# A nanobody against a Vibrio diacylglycerol kinase family protein

The surface covered by this nanobody (VHH) combined a helix face, an exposed strand edge and the loop between them. It belonged to a diacylglycerol kinase family protein from Vibrio, possibly represented here by a single domain.

Target sequence: MKKIRAILNGKKAGNPELRDAIMKMRDRGVDVQVRVTWESQDMPRLVKEAVTDGIERIVVAGGDGTVNEAASALIHIDHESRPELAIIPLGTANDFATAN

Starting nanobody: QVQLVESGGGVVQPGRSLRLSCAASGSIDNILVLGWYRQAPGKQRELVASIFVPLGAKNYADSVKGRFTISRDNSKNTMYLQMNSLKPEDTAVYYCYAWGPRRLGNIYIASDDYWGQGTQVTVSS

Predicted complex (target, then binder):
Amino acid sequence: MKKIRAILNGKKAGNPELRDAIMKMRDRGVDVQVRVTWESQDMPRLVKEAVTDGIERIVVAGGDGTVNEAASALIHIDHESRPELAIIPLGTANDFATAN
Amino acid sequence: QVQLVESGGGVVQPGRSLRLSCAASGSIDNILVLGWYRQAPGKQRELVASIFVPLGAKNYADSVKGRFTISRDNSKNTMYLQMNSLKPEDTAVYYCYAWGPRRLGNIYIASDDYWGQGTQVTVSS
């Protein structure tokens, strides 16, 4: 199974739907870890950390602004080393847990 | 499956302009990033310009800012790179590039890189 890192905005980190989805994945034995952004430049830093840690899929939940931050950080990573980017629209966290 | 076809490369004198085109076809819904890379002989492939498709946000390498313009015609699924004030240092093979998309149910995964075959741009006297 892929190593998964969810990088969540601080407002989303308290979202019970997302938390429940992550717990379901962990109950199924999926290696999913969570990180939270608080301030500017956290997304580039956390993306670099995920690459260094051998994470295969980064998961973000949010609108186009959050996705733009993650994609902008990832496009600078060499394509051979770049994790996949999974994007969860709000209200679809159950689909994410099932797909992973 | 995304297919990318570049055109517009050639040999030009310093200070002149070229416009590269990239036609995208296939499963092009939900492409996340479109862009141009280039590779000069003996150098690593580098990002020249990109568009984050959902917002239209553009990014440029420092070496081309103010000289190159990336643009997109949404109705034709075609991307362009207008290259003005060309310098010998711009000599390279230019590649059209797309990143994304694969959908799994209601989630969107940008996991695939797509590359064109490349078009040669040579700037010389």
């Amino acid at each position: 199974m892929k190593k998964i890192r969810a990088i969540l905005n601080g407002k989303k980190a308290g979202n019970p739907e997302l938390r429940d989805a992550i717990m379901k994945m962990r109950d199924r034995g999926v290696d999913v870890q969570v990180r939270v952004t608080w301030e500017s430049q956290d997304m580039p830093r956390l993306v670099k950390e995920a690459v260094t840690d051998g994470i295969e899929r980064i998961v973000v939940a949010g609108g186009d602004g959050t996705v733009n931050e993650a994609a902008s950080a990832l496009i600078h990573i060499d394509h051979e080393s770049r994790p996949e980017l999974a994007i969860i629209p709000l209200g679809t966290a159950n689909d994410f847990a099932t797909a992973n | 499956q995304v297919q990318l076809v570049e055109s517009g490369g050639g040999v030009v004198q310093p200070g002149r302009s070229l416009r590269l085109s990239c036609a995208a076809s296939g499963s092009i819904d939900n492409i996340l990033v479109l862009g141009w890379y280039r590779q000069a002989p003996g150098k690593q492939r580098e990002l020249v310009a990109s568009i984050f498709v959902p917002l239209g946000a553009k990014n440029y390498a420092d070496s081309v800012k103010g000289r190159f313009t990336i643009s997109r015609d949404n109705s034709k699924n075609t991307m362009y790179l207008q290259m003005n004030s060309l310098k010998p240092e711009d000599t390279a093979v230019y590649y059209c590039y797309a990143w994304g998309p694969r959908r799994l149910g209601n989630i969107y995964i940008a996991s695939d890189d797509y590359w064109g075959q490349g078009t040669q741009v040579t700037v010389s006297s």

The structures were modeled, so every effect on binding described here is a prediction rather than a measurement. Numbering runs sequentially along each chain, without an antibody numbering scheme.

Initially, the nanobody's CDR1 and CDR2 lay against the helix carrying target V67, N68, A71 and I75, while CDR3 ran alongside target E84 to I87. Each mutant was built from and compared with the parent sequence, meaning the best design at that point. Residues belong to the nanobody unless marked as the target's.

## N106D/I109D

N106D/I109D was predicted to destabilize the complex severely. In CDR3, N106 had hydrogen-bonded to target D95, and I109 had rested on target E84 and A86. The mutant could not be placed reliably, so its contacts were unknown. Both changes put a carboxylate near an acidic target residue, making repulsion a plausible cause.

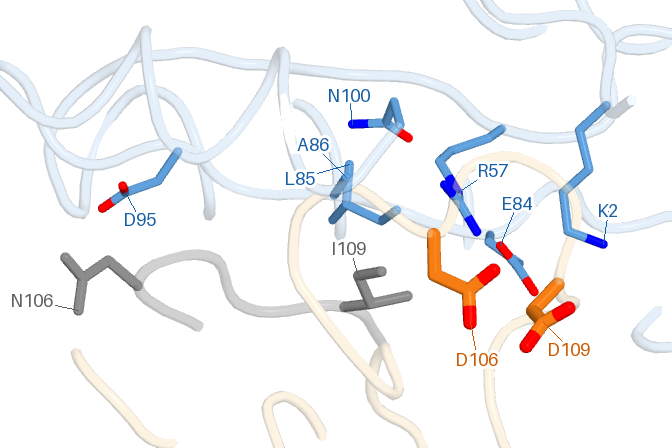
N106D/I109D overlaid on the parent's pose, with old side chains gray, new ones orange and target residues, including E84, A86 and D95, blue. Each close-up shows one of several predicted models, with close polar atoms joined by dashes; the text goes by what most predictions agree on, which may be fewer bonds.

## L104T/Y108E

L104T/Y108E left predicted stability about the same. CDR3 position 104 only grazed target A99 with either side chain. E108 kept the backbone hydrogen bond that Y108 had made to target I87 and added some packing there. Such a bond uses main-chain atoms, which probably explains why an aromatic ring could give way to an acid. Neither change was retained.

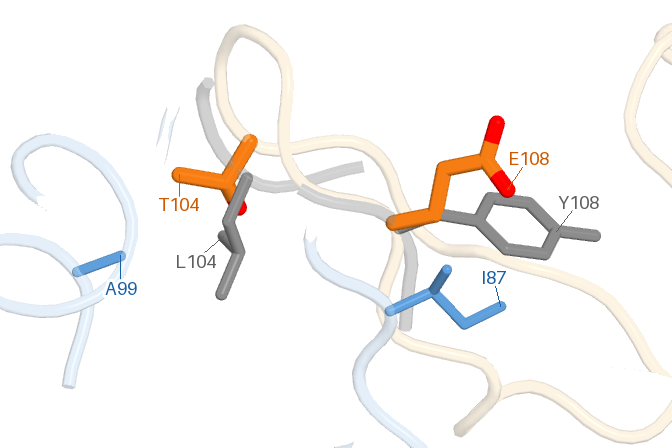
L104T/Y108E beside target A99 and I87.

## L55I/I109K

The models predicted that L55I/I109K would destabilize the complex. L55 in CDR2 had packed against target D64 and N68, and no dependable pose emerged for the mutant. Isoleucine branches closer to the backbone than leucine and may have fitted poorly. Alternatively, lysine may have been a poor substitute for the nonpolar I109, despite the nearby target E84.

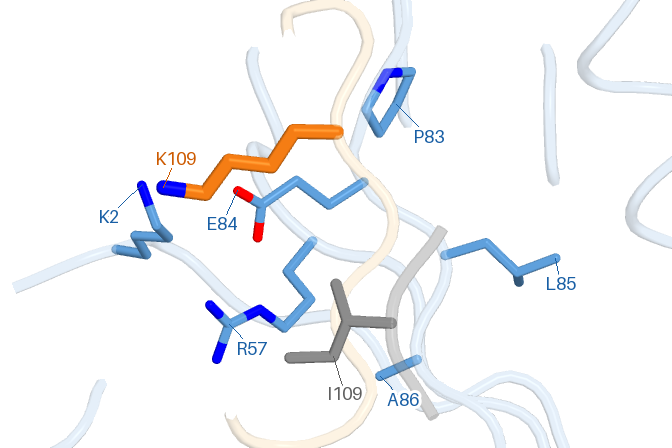
I109K overlaid on the parent's pose, near target R57, E84 and A86.

## V33W/A110F

V33W/A110F was also predicted to be destabilizing. V33 in CDR1 had touched target I75, while A110 in CDR3 had bonded backbone to backbone with target L85. The mutant's placement was uncertain, but large rings at these close approaches could have held the two proteins apart.

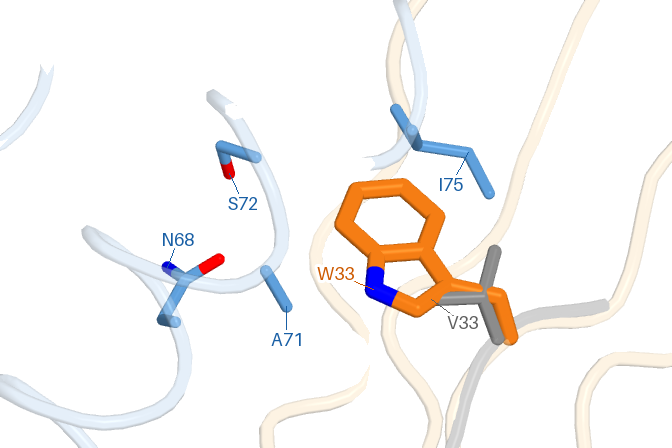
V33W near target N68, A71, S72 and I75.

## A57T/D113Y

A57T/D113Y was predicted to stabilize the complex and became the parent sequence. In CDR2, A57 had scarcely reached target N68, whereas T57 packed against it and formed a hydrogen bond. In CDR3, Y113 gave up the salt bridge from D113 to target R82, instead packing on that arginine while keeping contact with target H79. An exposed salt bridge often contributes little because water competes for both charges, so the trade may have been cheap. Either change could have supplied the gain.

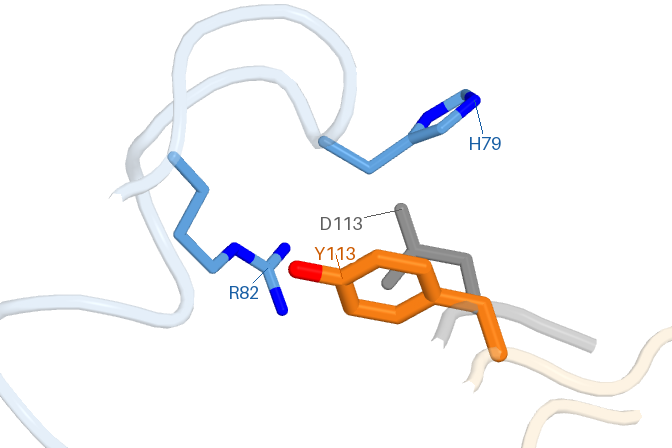
D113Y beside target H79 and R82.

## Y108D

On its own, Y108D had no appreciable effect on predicted stability and was not kept. The backbone hydrogen bond to target I87 survived again. With tyrosine, glutamate and aspartate all tolerated, this position appeared to contribute mainly through its backbone.

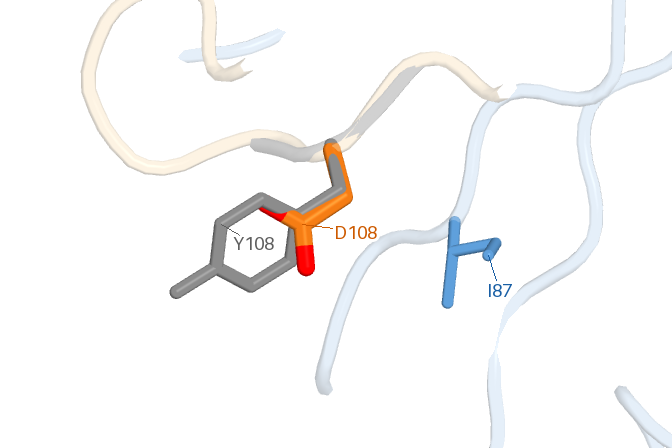
Y108D next to target I87.

## S111D/Y113D

A large destabilization was predicted for S111D/Y113D. S111 in CDR3 had lain against target E84, and Y113 against target H79 and R82. No trustworthy pose was obtained. Aspartate at 111 would have confronted the target's glutamate, while the reversion at 113 removed the ring packing, and both may have hurt.

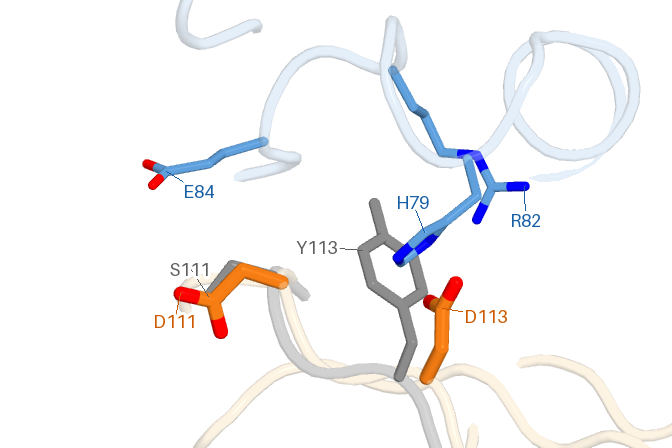
S111D/Y113D with target H79, R82 and E84.

## F52V

The single change F52V was predicted to stabilize the complex, and it was carried forward. F52 in CDR2 had covered target V67, N68 and A71, while the smaller valine touched target N68 and S72. Its neighbors shifted too: L55 gained a backbone hydrogen bond to target N68, L32 moved from target V67 to A71, and framework L47 lost contact with target I75. Removing the ring probably let CDR2 settle more comfortably against the helix.

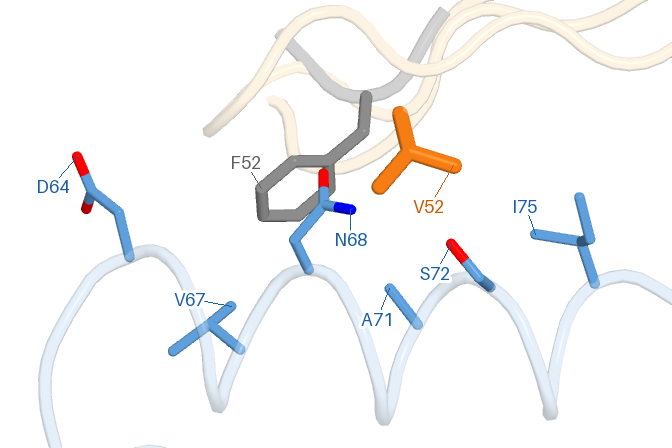
F52V along the target helix at V67, N68, A71 and S72.

## L55R/Y97F

For L55R/Y97F, the prediction was a less stable complex. R55 kept the backbone bond to target N68 and reached target D64, but formed no salt bridge. In CDR3, Y97 had hydrogen-bonded to target H79 and R82, whereas F97, lacking the hydroxyl, packed on target I75 instead. Y113 picked up a bond to target R82, but Y37, N59 and W99 each lost packing. The missing hydroxyl was a reasonable suspect, although it was never tested alone.

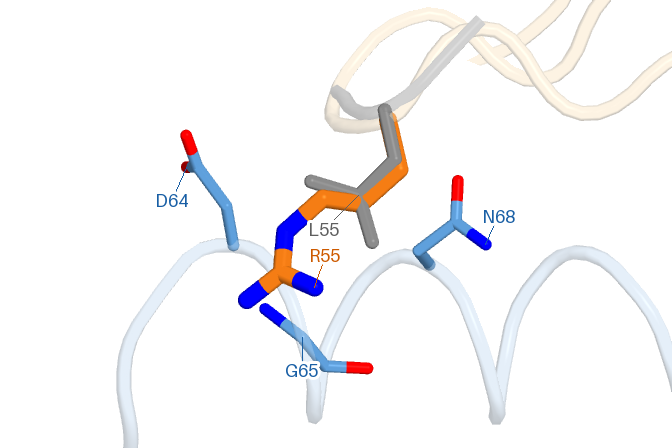
L55R near target D64, G65 and N68.

## T57L/S111N

T57L/S111N was predicted to destabilize the complex markedly. Leucine could not reproduce the hydrogen bond from T57 to target N68 and only brushed target N68 and S72. N111 added a hydrogen bond to target E84, while Y113 lost its packing on target R82. The loss in CDR2 may have outweighed the new bond, though the contacts hardly explained so large an effect.

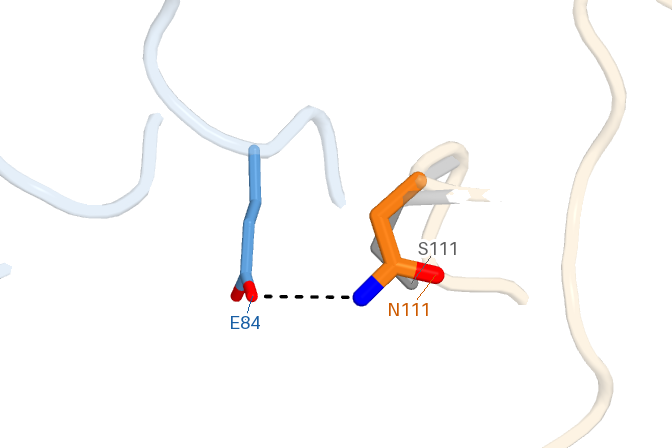
S111N beside target E84.

## T57V/N106R

Predicted stability fell with T57V/N106R. Valine resembles threonine in shape but has no hydroxyl, and it packed on target N68 without a hydrogen bond. The L55 backbone bond to that residue disappeared as well. R106 gave up the contacts of N106 with target T92 and D95 and only skimmed target I87 and P89, so its positive charge found no partner. Either change could have been responsible.

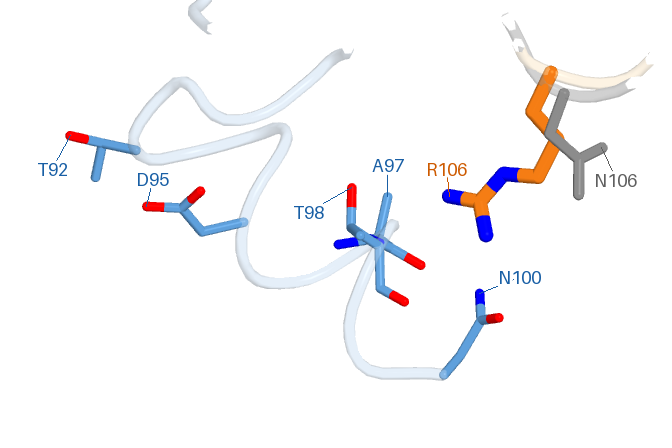
N106R with target T92, D95 and T98.

## G56L/T57Y

G56L/T57Y was likewise expected to destabilize the complex. CDR2 position 56 remained at the fringe of target N68, and Y57 made only glancing contact with target N68 and S72, without the threonine's hydrogen bond. Replacing glycine may also have strained the loop. Leucine, valine and tyrosine at 57 had each lost the same bond in a poorer mutant, suggesting that it mattered, although each came with another change.

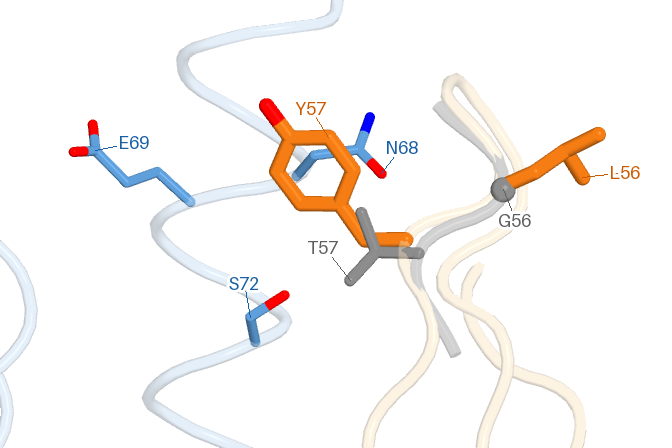
G56L/T57Y near target N68, E69 and S72.

## P54S

P54S alone was predicted to destabilize the complex. The CDR2 proline had packed on target D64 and V67, and serine retained only the former. L55 lost its backbone bond to target N68, and packing around target I75 shifted from N59 and W99 to L47 and Y97. Proline probably supplied both a nonpolar surface and a rigid backbone that positioned its neighbor.

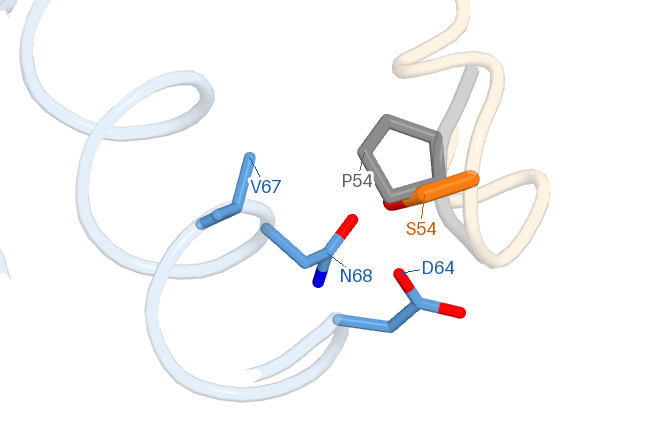
P54S beside target D64, V67 and N68.

## P54E/I109M

With P54E/I109M, the predicted destabilization was large. Glutamate lost the proline's contact with target V67 and brought a negative charge close to target D64. The L55 backbone bond vanished again, as did the bond from Y97 to target H79. M109 preserved the isoleucine's contacts and also reached target R57. Losing proline while adding repulsion seemed the likelier cause, though methionine could not be cleared.

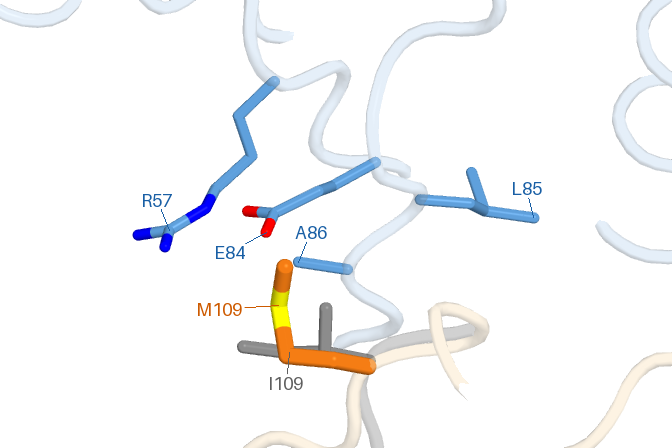
I109M against target R57, E84, L85 and A86.

## N106G/S111N

N106G/S111N was predicted to stabilize the complex and became the new parent sequence. Both positions actually lost contact: G106 no longer engaged target T92 or D95, and N111 only grazed target E84. Elsewhere, R102 in CDR3 formed a salt bridge with target D64, framework Y37 traded packing on target H79 for a hydrogen bond to target R82, and L47 returned to target I75.

Glycine's flexibility may have let CDR3 rearrange, but neither change was isolated. The presence of S111N here also pointed to T57L as the likelier liability in their earlier pairing.

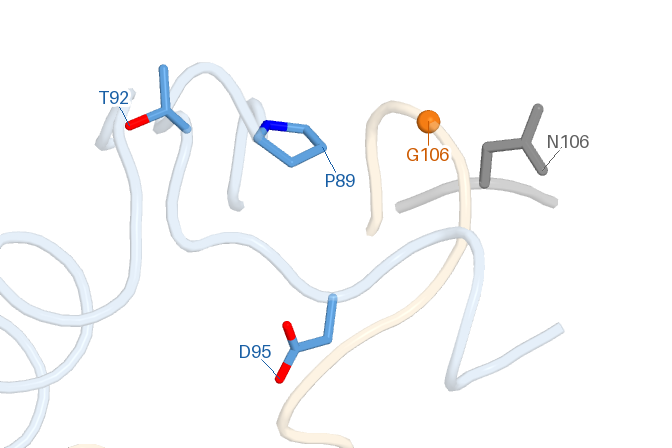
N106G near target P89, T92 and D95.

## K58P/L104V

K58P/L104V was predicted to destabilize the complex strongly. CDR2 position 58 made no consistent target contact before or after, and position 104 merely shifted a faint contact from target F96 to A99. However, R102 lost its salt bridge to target D64, and W99 lost contact with target I75. The local contacts did not explain this. Proline may have distorted the backbone beside T57, or valine may have altered the CDR3 loop.

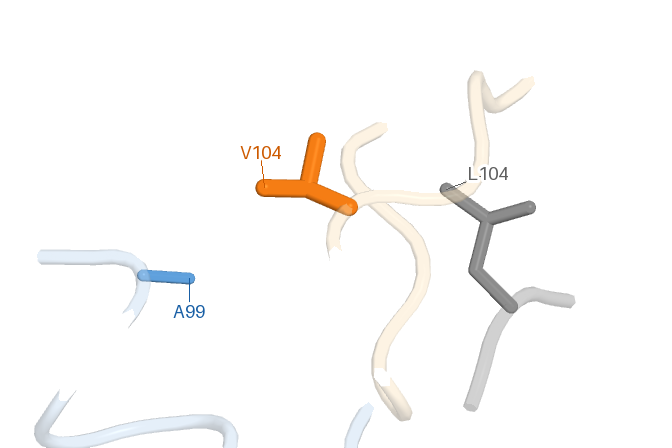
L104V near target A99, with the parent overlaid on the mutant's pose.

## The final design

The best design combined F52V/A57T/N106G/S111N/D113Y. It was predicted to form a much more stable complex than the starting nanobody, with a confidently modeled interface.

Final nanobody: QVQLVESGGGVVQPGRSLRLSCAASGSIDNILVLGWYRQAPGKQRELVASIVVPLGTKNYADSVKGRFTISRDNSKNTMYLQMNSLKPEDTAVYYCYAWGPRRLGGIYIANDYYWGQGTQVTVSS

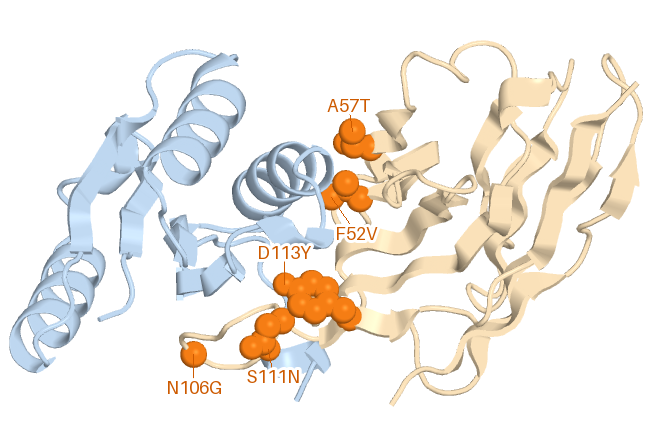
The final complex, with the target pale blue, the nanobody pale orange and the changed side chains as orange spheres.

## What the predictions favor for this target

Near target D64 to S72, the predictions favored a compact CDR2: valine rather than phenylalanine at 52, proline at 54, and a small hydrogen-bonding side chain such as threonine at 57. The evidence was most direct for 52 and 54, which were changed singly. Target N68 was the focus, bonding to both T57 and the L55 backbone.

The nonpolar patch at target A71, L74, I75 and L85 was covered by W99, with help from L32, V33 and L47. Target H79 and R82 suited aromatic side chains, with Y37 and Y97 providing hydrogen bonds and Y113 and W115 providing packing.

Along the target strand, backbone bonds from positions 108 and 110 held CDR3. Position 108 tolerated varied side chains, whereas no mutant that replaced I109 or A110 matched its parent. Glycine at 106 accompanied a salt bridge from R102 to target D64.

The predictions argued against acidic side chains facing target D64, E84 or D95, large rings at 33 and 110, and proline at 58. Because those changes came in pairs, each warning remains an inference.